Mutations in a nanobody designed against a HEPN domain-containing protein

Target, a HEPN domain-containing protein from Eubacteriales: MNPKSNKDEWYRFAEMYANTASFLLDNRKPPYDAVCYLSGLSAECAMKGFLLERNQGVPLPETHNLRELCQACAWFEDKFSHLLEDCQALGRFATPSGFPSFERASPEDAGHALKTAQSVLSQTLEQTQGPAMTL

Starting nanobody (VHH): QVQLVESGGGLVQAGGTLKLSCAASGSIFLVLEKAWYRQAPGKQRELVASIDSVSETNYADSVKGRFTISKDNAENTLYLRMNSLKPEDTAVYYCKANIIDNRQEYDYWGQGTQVTVSS

Predicted structure:
């Protein structure tokens, strides 16, 4: 099975990257650049997992542009439209191959980046079924 | 599975200070927010203080200026420092963590620790 076609693998990495970014931000000397980078990876993985889930049979976009991915997600879930500007701002720290952008992140940038990644993940959550549902 | 264990409760005279701790153990999860709640006999459980992933805090009006929430990433521990304690602060104090795990959002709760403030 090709992992890149498995939505669960994309979501697993998205959660792992966000959790790692959160852990780093709690450091006594937070590596703000790394927090921003990992937050960008989290958002990209989450949105690509979402597109695999909702746009079945269509190859994933090859783009790493977070605003473009967010726009594509908004086609299937309108609430993503509220994250377009946040995803654009987060995109300043994205490096598709891990090569450094050399852009320095402020503490405010890192906080905003992590919150953006968490908000993107929140839009991808599975729908909760109540206790009365037997399906 | 996450387990939350509170400690640091006890009996203290009015005007005193206590520091509560909440140690988390278990699998690594994405933690969105941690909080302290309390429940006095015959009352509903109420939020005391919360802290999110970027260290932004909220406090109930009844504790502002007296209580301080904090976290320690190295110890995976949440704290509540309670100063100028009053008899009305008497309650069972509960730790809560709000997390995402495998595309589901969960609240985990500790068993609680008793705080009693004598007049």
């Amino acid at each position: 099975m090709n992992p890149k076609s498995n939505k669960d693998e994309w979501y697993r990495f998205a959660e792992m990257y966000a959790n790692t970014a959160s852990f780093l931000l709690d450091n006594r000397k937070p590596p703000y650049d790394a927090v921003c980078y990992l937050s960008g990876l989290s958002a990209e993985c989450a949105m690509k997992g979402f597109l695999l889930e909702r746009n079945q049979g269509v190859p994933l976009p090859e783009t790493h542009n977070l605003r473009e991915l967010c726009q594509a997600c908004a086609w299937f879930e309108d609430k993503f439209s509220h994250l377009l500007e946040d995803c654009q701002a987060l995109g300043r720290f994205a490096t598709p191959s891990g090569f450094p952008s050399f852009e320095r992140a402020s503490p405010e940038d890192a906080g905003h980046a992590l919150k953006t990644a968490q908000s993107v993940l929140s839009q991808t959550l599975e729908q909760t079924q109540g206790p009365a549902m037997t399906l | 599975q996450v387990q939350l264990v509170e400690s640091g409760g006890g009996l203290v005279q009015a005007g005193g200070t206590l520091k509560l701790s909440c140690a988390a153990s278990g699998s690594i999860f994405l933690v969105l927010e941690k909080a302290w709640y309390r429940q006095a006999p015959g009352k509903q459980r109420e939020l005391v203080a919360s802290i999110d992933s970027v260290s932004e805090t909220n406090y109930a009006d009844s504790v502002k200026g007296r209580f301080t929430i904090s976290k320690d990433n190295a110890e995976n521990t949440l704290y509540l420092r309670m100063n100028s304690l009053k008899p009305e602060d008497t309650a069972v104090y509960y730790c809560k963590a709000n997390i995402i795990d495998n595309r589901q959002e969960y609240d985990y709760w500790g068993q609680g620790t008793q705080v009693t403030v004598s007049s």

The site is mostly helical and mixes charged and nonpolar side chains. In the binder's CDR1, Leu30 rests against target Ala18 and Asn19, and Leu32 against Gln118. In CDR2, Asp52 forms a salt bridge with target Lys115, Ser53 hydrogen-bonds to Gln118, and Val54 lies among Leu25, Gly111 and Lys115. Framework residues Lys71 and Asn73 meet target Asp26. CDR3 spans target Tyr11, Glu15, Glu53 and the stretch from Thr124 to Glu126, where a helix gives way to a loop.

None of these binders has been made or assayed, and all structures and effects on binding are computed. Numbering is sequential along each chain and follows no antibody scheme. Each trial mutates the working design, meaning the best binder so far, and is compared with it.

(1) Binder Asn102, in CDR3, is mutated to Leu. The asparagine's contact is a backbone hydrogen bond to target Glu15. The mutation is expected to reduce affinity and is not kept. Leucine preserves that bond and adds packing against target Asp8, so no lost contact explains the result. A purely nonpolar side chain may be a poor neighbor for this acidic surface.

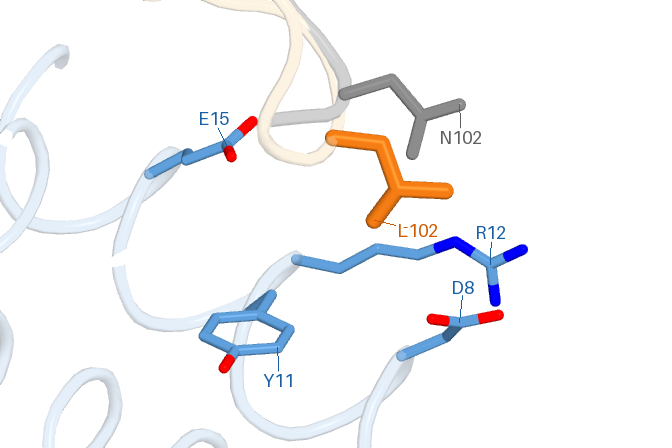
Asn102 to Leu, with the old side chain in gray, the new one in orange, and target Asp8, Tyr11, Arg12 and Glu15 in blue. Throughout, dashed lines are the polar contacts of just the one model drawn; some don't hold up in repeat predictions, and the text doesn't count them.

(2) Leu32 to Phe changes the CDR1 residue that lies against target Gln118. The result is a large predicted loss, and Leu32 stays. The variant cannot be placed reliably on the target. A rigid aromatic ring may be too bulky for the space that leucine occupies.

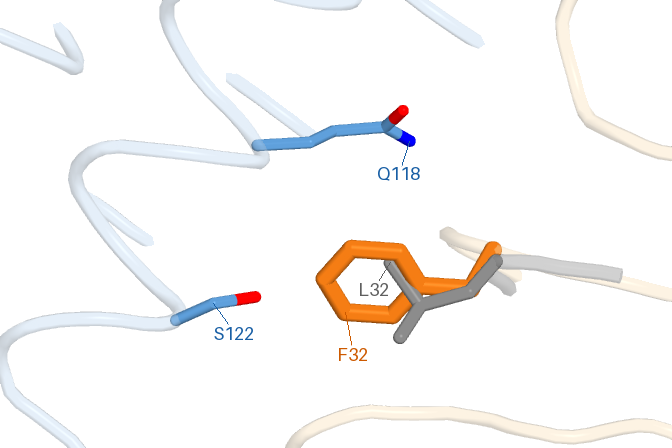
Leu32 to Phe, with target Gln118 and Ser122.

(3) Phe29 to Ala in CDR1 is combined with Ile100 to Thr in CDR3. Phe29 only grazes target Asn19, whereas Ile100 sits against Glu15 and Leu125. The pair is computed to be strongly unfavorable and is dropped. No dependable model of the complex emerges. A smaller, more polar residue beside target Leu125 could weaken hydrophobic packing, but the effects of the two mutations cannot be separated.

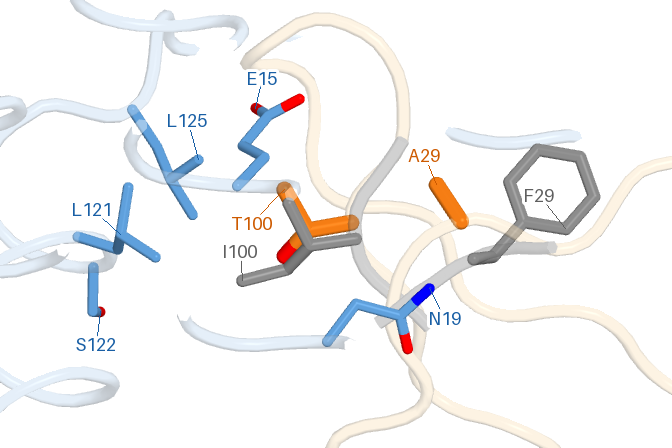
Ile100 to Thr and Phe29 to Ala, with target Glu15, Asn19, Leu121, Ser122 and Leu125.

(4) Val31 to Ile in CDR1 accompanies Arg103 to Gln in CDR3. Val31 lightly brushes target Asn19 and Gln118. Arg103 lies against target Tyr11 and Glu126, forms salt bridges with Glu53 and Glu126, and hydrogen-bonds to the backbone of Thr124, while its own backbone bonds to Glu15 and Glu126. Together the mutations are predicted to diminish binding sharply, and neither is retained. The binder's position becomes uncertain. Glutamine, shorter and neutral, cannot replace the salt bridges, although the added bulk at position 31 may also contribute.

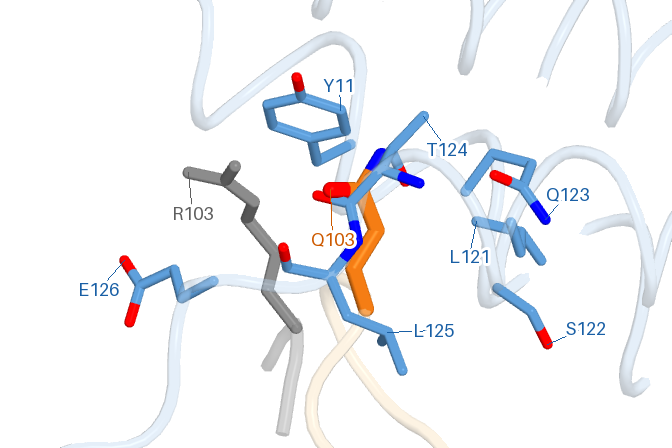
Arg103 to Gln, overlaid on the working design's pose, with target Tyr11 and Leu121 through Glu126.

(5) Val31 to Leu alters the same CDR1 residue, with its marginal contacts to target Asn19 and Gln118, this time alone. Affinity is expected to fall steeply, so valine remains. The prediction yields no trustworthy bound arrangement, and valine's sparse contacts do not explain so large an effect. It may support the shape of CDR1 in a way that a larger residue cannot.

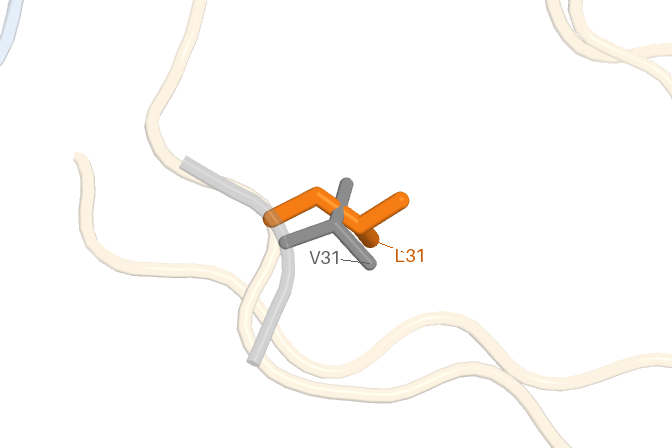
Val31 to Leu, with no target residue near enough to be drawn.

(6) Val54, which in CDR2 nestles against target Leu25, Gly111 and Lys115, is mutated to Gln. A large predicted loss follows, and the working design is unchanged. The new contacts cannot be assigned with confidence. A leucine, a glycine and the aliphatic stem of a lysine probably offer a shallow nonpolar seat, better suited to compact valine than to a long polar amide.

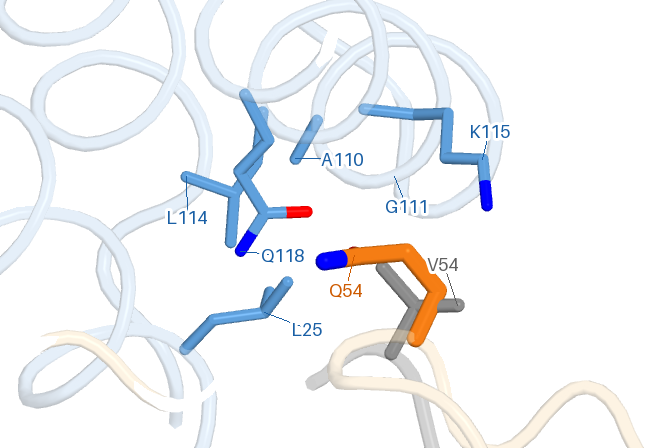
Val54 to Gln, with target Leu25, Gly111, Leu114 and Lys115 among the residues drawn.

(7) Asp101 to Phe replaces a CDR3 carboxylate that sits near the like charge of target Glu15. Predicted affinity is essentially unchanged, and the working design keeps Asp101. The phenylalanine makes only glancing contact with Glu15. Either the repulsion costs little, or its relief is offset by a ring that finds almost nothing to lie against.

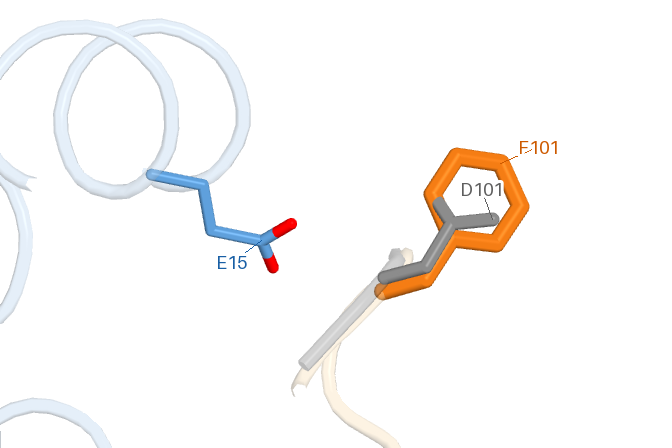
Asp101 to Phe, with target Glu15.

(8) Binder Asp101, still close to target Glu15, is next mutated to Pro. This is computed to be highly unfavorable and is discarded. The complex has no well-defined geometry. Since phenylalanine removes the same charge without penalty, the likelier cause is the backbone: proline restricts its angles and lacks an amide hydrogen, which could distort CDR3.

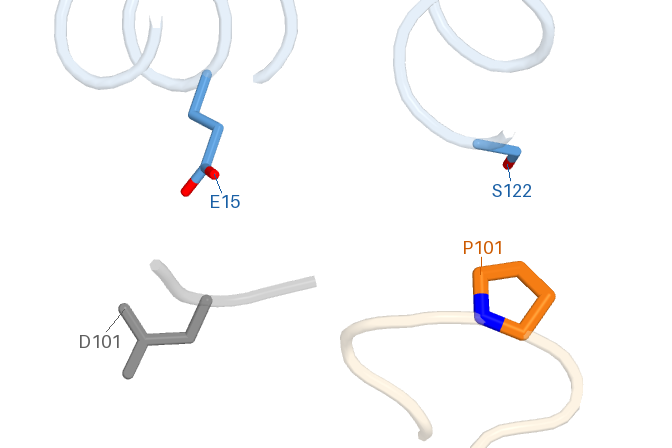
Asp101 to Pro, overlaid on the working design's pose, with target Glu15 and Ser122.

(9) Phe29 to Arg in CDR1 is paired with Asn102 to Tyr in CDR3. Phe29 skims target Asn19, and Asn102 bonds through its backbone to Glu15. The pair is expected to enhance affinity, and both mutations enter the working design. Arg29 remains at the fringe of Asn19. Tyr102 keeps the backbone bond, lies against target Asp8 and Arg12, and hydrogen-bonds to Asp8. Unlike leucine in trial 1, tyrosine offers this charged patch a polar group as well as a packing surface. That is a plausible source of the gain, though neither mutation is tried alone.

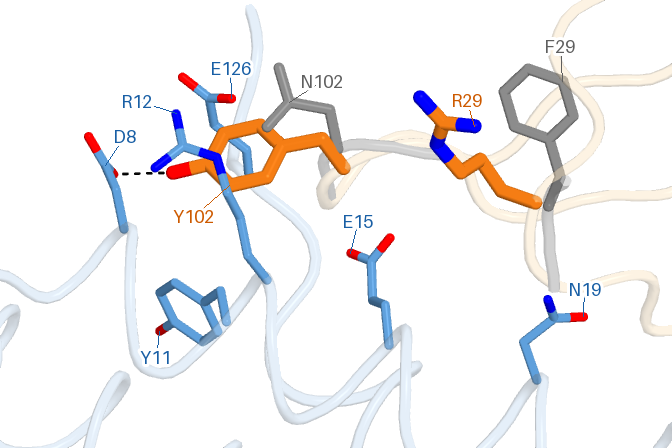
Asn102 to Tyr and Phe29 to Arg, with target Asp8, Tyr11, Arg12, Glu15, Asn19 and Glu126.

(10) Leu32 to Gln in CDR1 is made together with Asp101 to Asn in CDR3. Leu32 leans on target Gln118, and Asp101 just reaches Glu15. The combination is predicted to diminish binding and is set aside. Gln32 trades the Gln118 packing for a hydrogen bond to target Ser122, Asn101 stays marginal, and binder Tyr102 loses contact with target Arg12. The new bond may not repay the lost packing, but either mutation could be responsible.

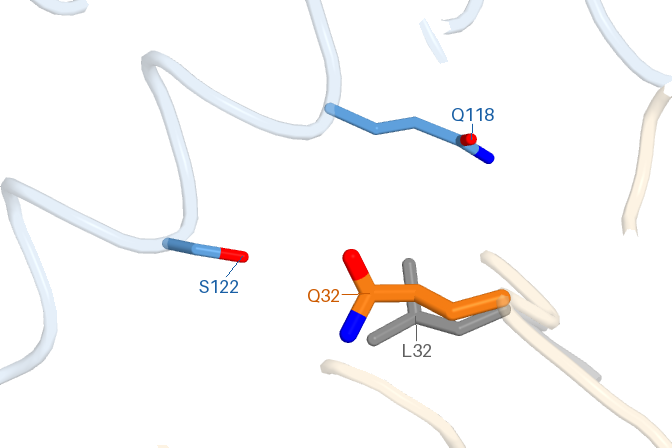
Leu32 to Gln, with target Gln118 and Ser122.

(11) Asp101 to Ser shortens the CDR3 side chain at the edge of target Glu15. The outcome is a predicted loss, so aspartate is retained. Serine has equally little contact with Glu15, but neighboring Tyr102 loses its hydrogen bond to target Asp8 and its packing with Asp8 and Arg12. Taken with the Phe, Pro and Asn variants, this suggests that position 101 matters more for loop shape than for charge.

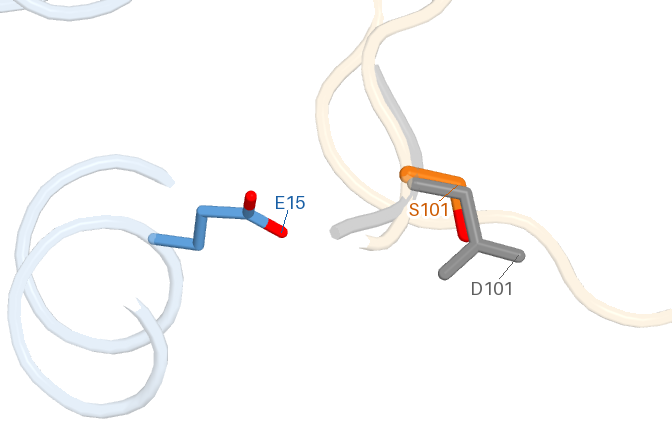
Asp101 to Ser, with target Glu15.

(12) Leu30 to Gln in CDR1 is combined with Arg103 to Phe in CDR3. In the working design, Leu30 touches target Ala18, while Arg103 forms a salt bridge with Glu53 and engages Tyr11, Glu15, Thr124 and Glu126. The mutations are expected to reduce affinity greatly and are not carried forward. Several contacts nevertheless appear. Gln30 hydrogen-bonds to target Ala18, Asn19 and Gln118, Phe103 settles against Tyr11, Leu121 and Leu125, and binder Glu105 bonds to target Ser122 and Met133. However, the Glu53 salt bridge and the bonds to Thr124 and Glu126 vanish, as do the contacts of Tyr102 with Asp8 and Arg12. These losses may outweigh the additions, although this trial, like trial 4, does not isolate Arg103.

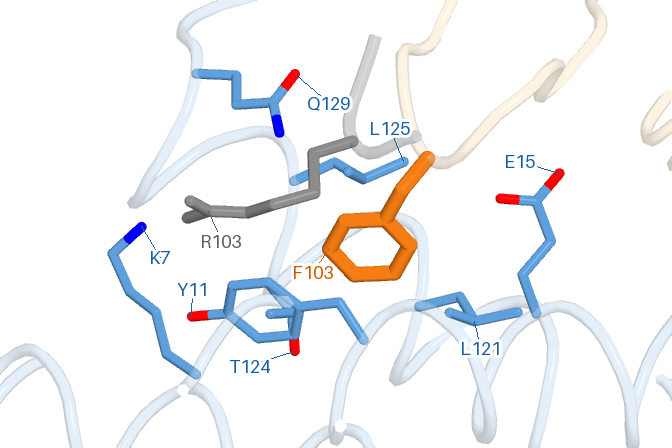
Arg103 to Phe, with target Tyr11, Glu15, Leu121, Thr124 and Leu125 among the residues drawn.

(13) Leu30 to Val trims the CDR1 side chain that rests on target Ala18. The mutation is predicted to boost binding and joins the working design. Val30 instead contacts target Glu15 and Leu121, and binder Ile100 now also reaches Leu121. The shorter, beta-branched residue probably lets CDR1 and CDR3 close together over this hydrophobic spot.

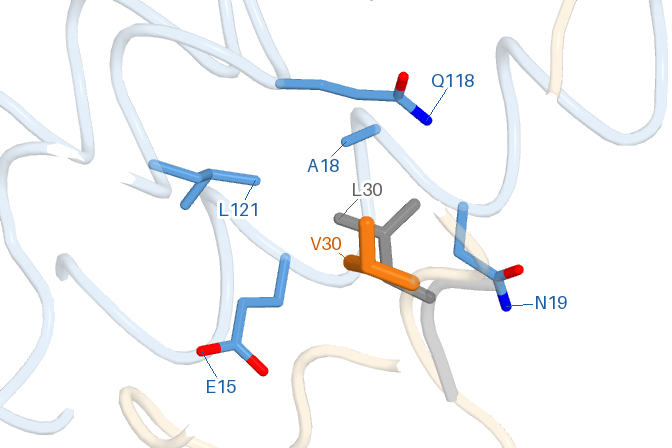
Leu30 to Val, with target Glu15, Ala18, Asn19, Gln118 and Leu121.

(14) Leu32 to Val applies the same substitution to the CDR1 residue that abuts target Gln118. Here it is computed to be unfavorable, and leucine stays. Val32 scarcely reaches Gln118, and binder Ile100 loses its contact with target Leu121. Alongside the Phe and Gln variants, this suggests a preference for a nonpolar side chain of leucine's size.

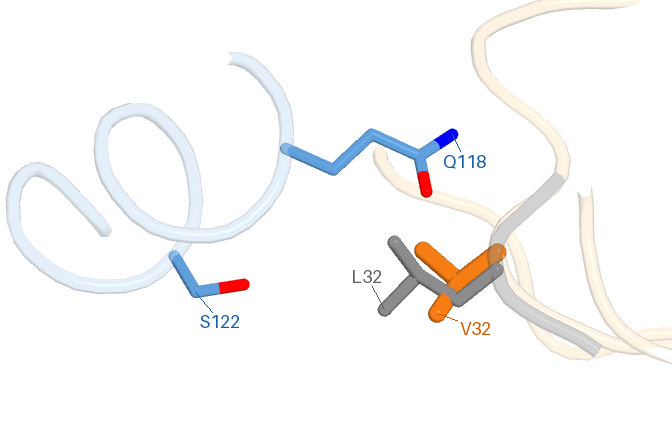
Leu32 to Val, with target Gln118 and Ser122.

(15) Binder Ile100, now seated in CDR3 against target Leu121 and Leu125, is mutated to Pro. The predicted loss is large, and the mutation is rejected. No reliable placement of the binder is found. Proline probably both gives up hydrophobic packing and constrains the loop. The first explanation would also fit the threonine variant in trial 3.

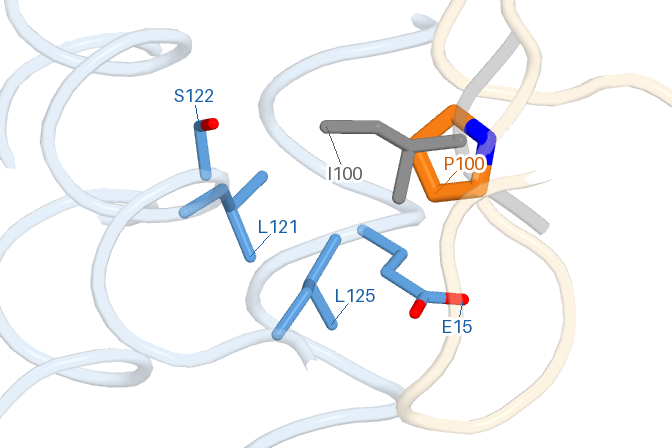
Ile100 to Pro, with target Glu15, Leu121, Ser122 and Leu125.

(16) Glu105 to Thr changes a CDR3 residue in faint contact with target Leu125. It is expected to reduce affinity, and Glu105 is kept. Threonine touches Leu125 just as lightly, while in CDR2 Val54 loses its packing against target Leu25. The local contacts do not explain the result, but the distant change may reflect a small shift of the whole binder.

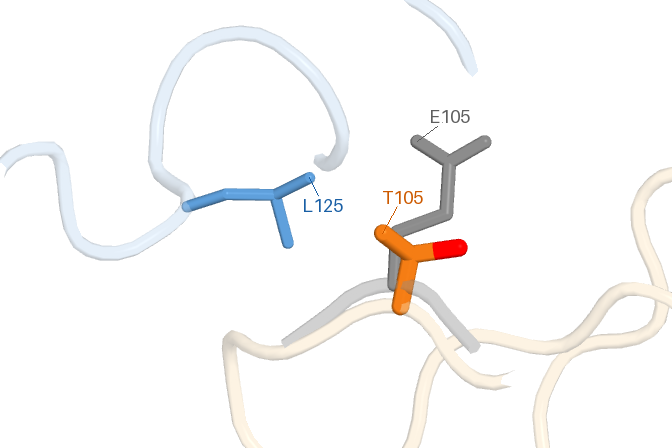
Glu105 to Thr, with target Leu125.

The best design overall carries Phe29 to Arg and Asn102 to Tyr from trial 9, and Leu30 to Val from trial 13. It shows a large predicted gain over the starting nanobody, with moderate confidence in the modelled interface.

Final nanobody: QVQLVESGGGLVQAGGTLKLSCAASGSIRVVLEKAWYRQAPGKQRELVASIDSVSETNYADSVKGRFTISKDNAENTLYLRMNSLKPEDTAVYYCKANIIDYRQEYDYWGQGTQVTVSS

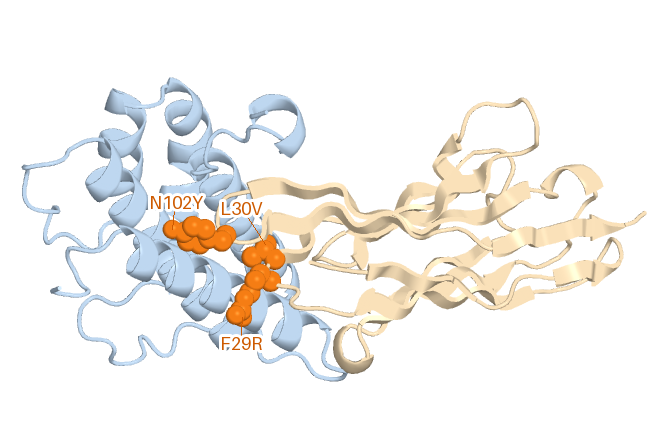
The final complex, with the target in pale blue, the binder in pale orange, and the side chains that differ from the start as orange spheres.

Against this target, the predictions favor a CDR3 that combines hydrophobic packing with specific polar contacts. Ile100 supplies a branched nonpolar side chain for target Leu121 and Leu125. Tyr102, introduced along with the peripheral Arg29, both packs against and hydrogen-bonds to target Asp8. Its contact with Arg12 is absent from the final model. Position 103 appears to need arginine's length and charge to lie along target Tyr11, pair with Glu53 and bond to the backbone of Thr124.

In CDR1 and CDR2, the predictions favor closely sized aliphatic residues: valine at 30 against target Glu15 and Leu121, valine at 31, leucine at 32 against Gln118, and valine at 54 among Leu25, Gly111, Leu114 and Lys115. Binder Asp52 pairs with target Lys115, Ser53 bonds to Gln118, and Lys71 and Asn73 engage Asp26, although no trial probes these positions.

The predictions disfavor added bulk at binder positions 31 and 32, a shorter residue at 32, a long polar one at 54, proline at 100 or 101, serine at 101, leucine at 102 and threonine at 105. Removing the like charge beside target Glu15 brings no predicted benefit, and neither do the variants that add hydrogen bonds while giving up Leu32 or Arg103.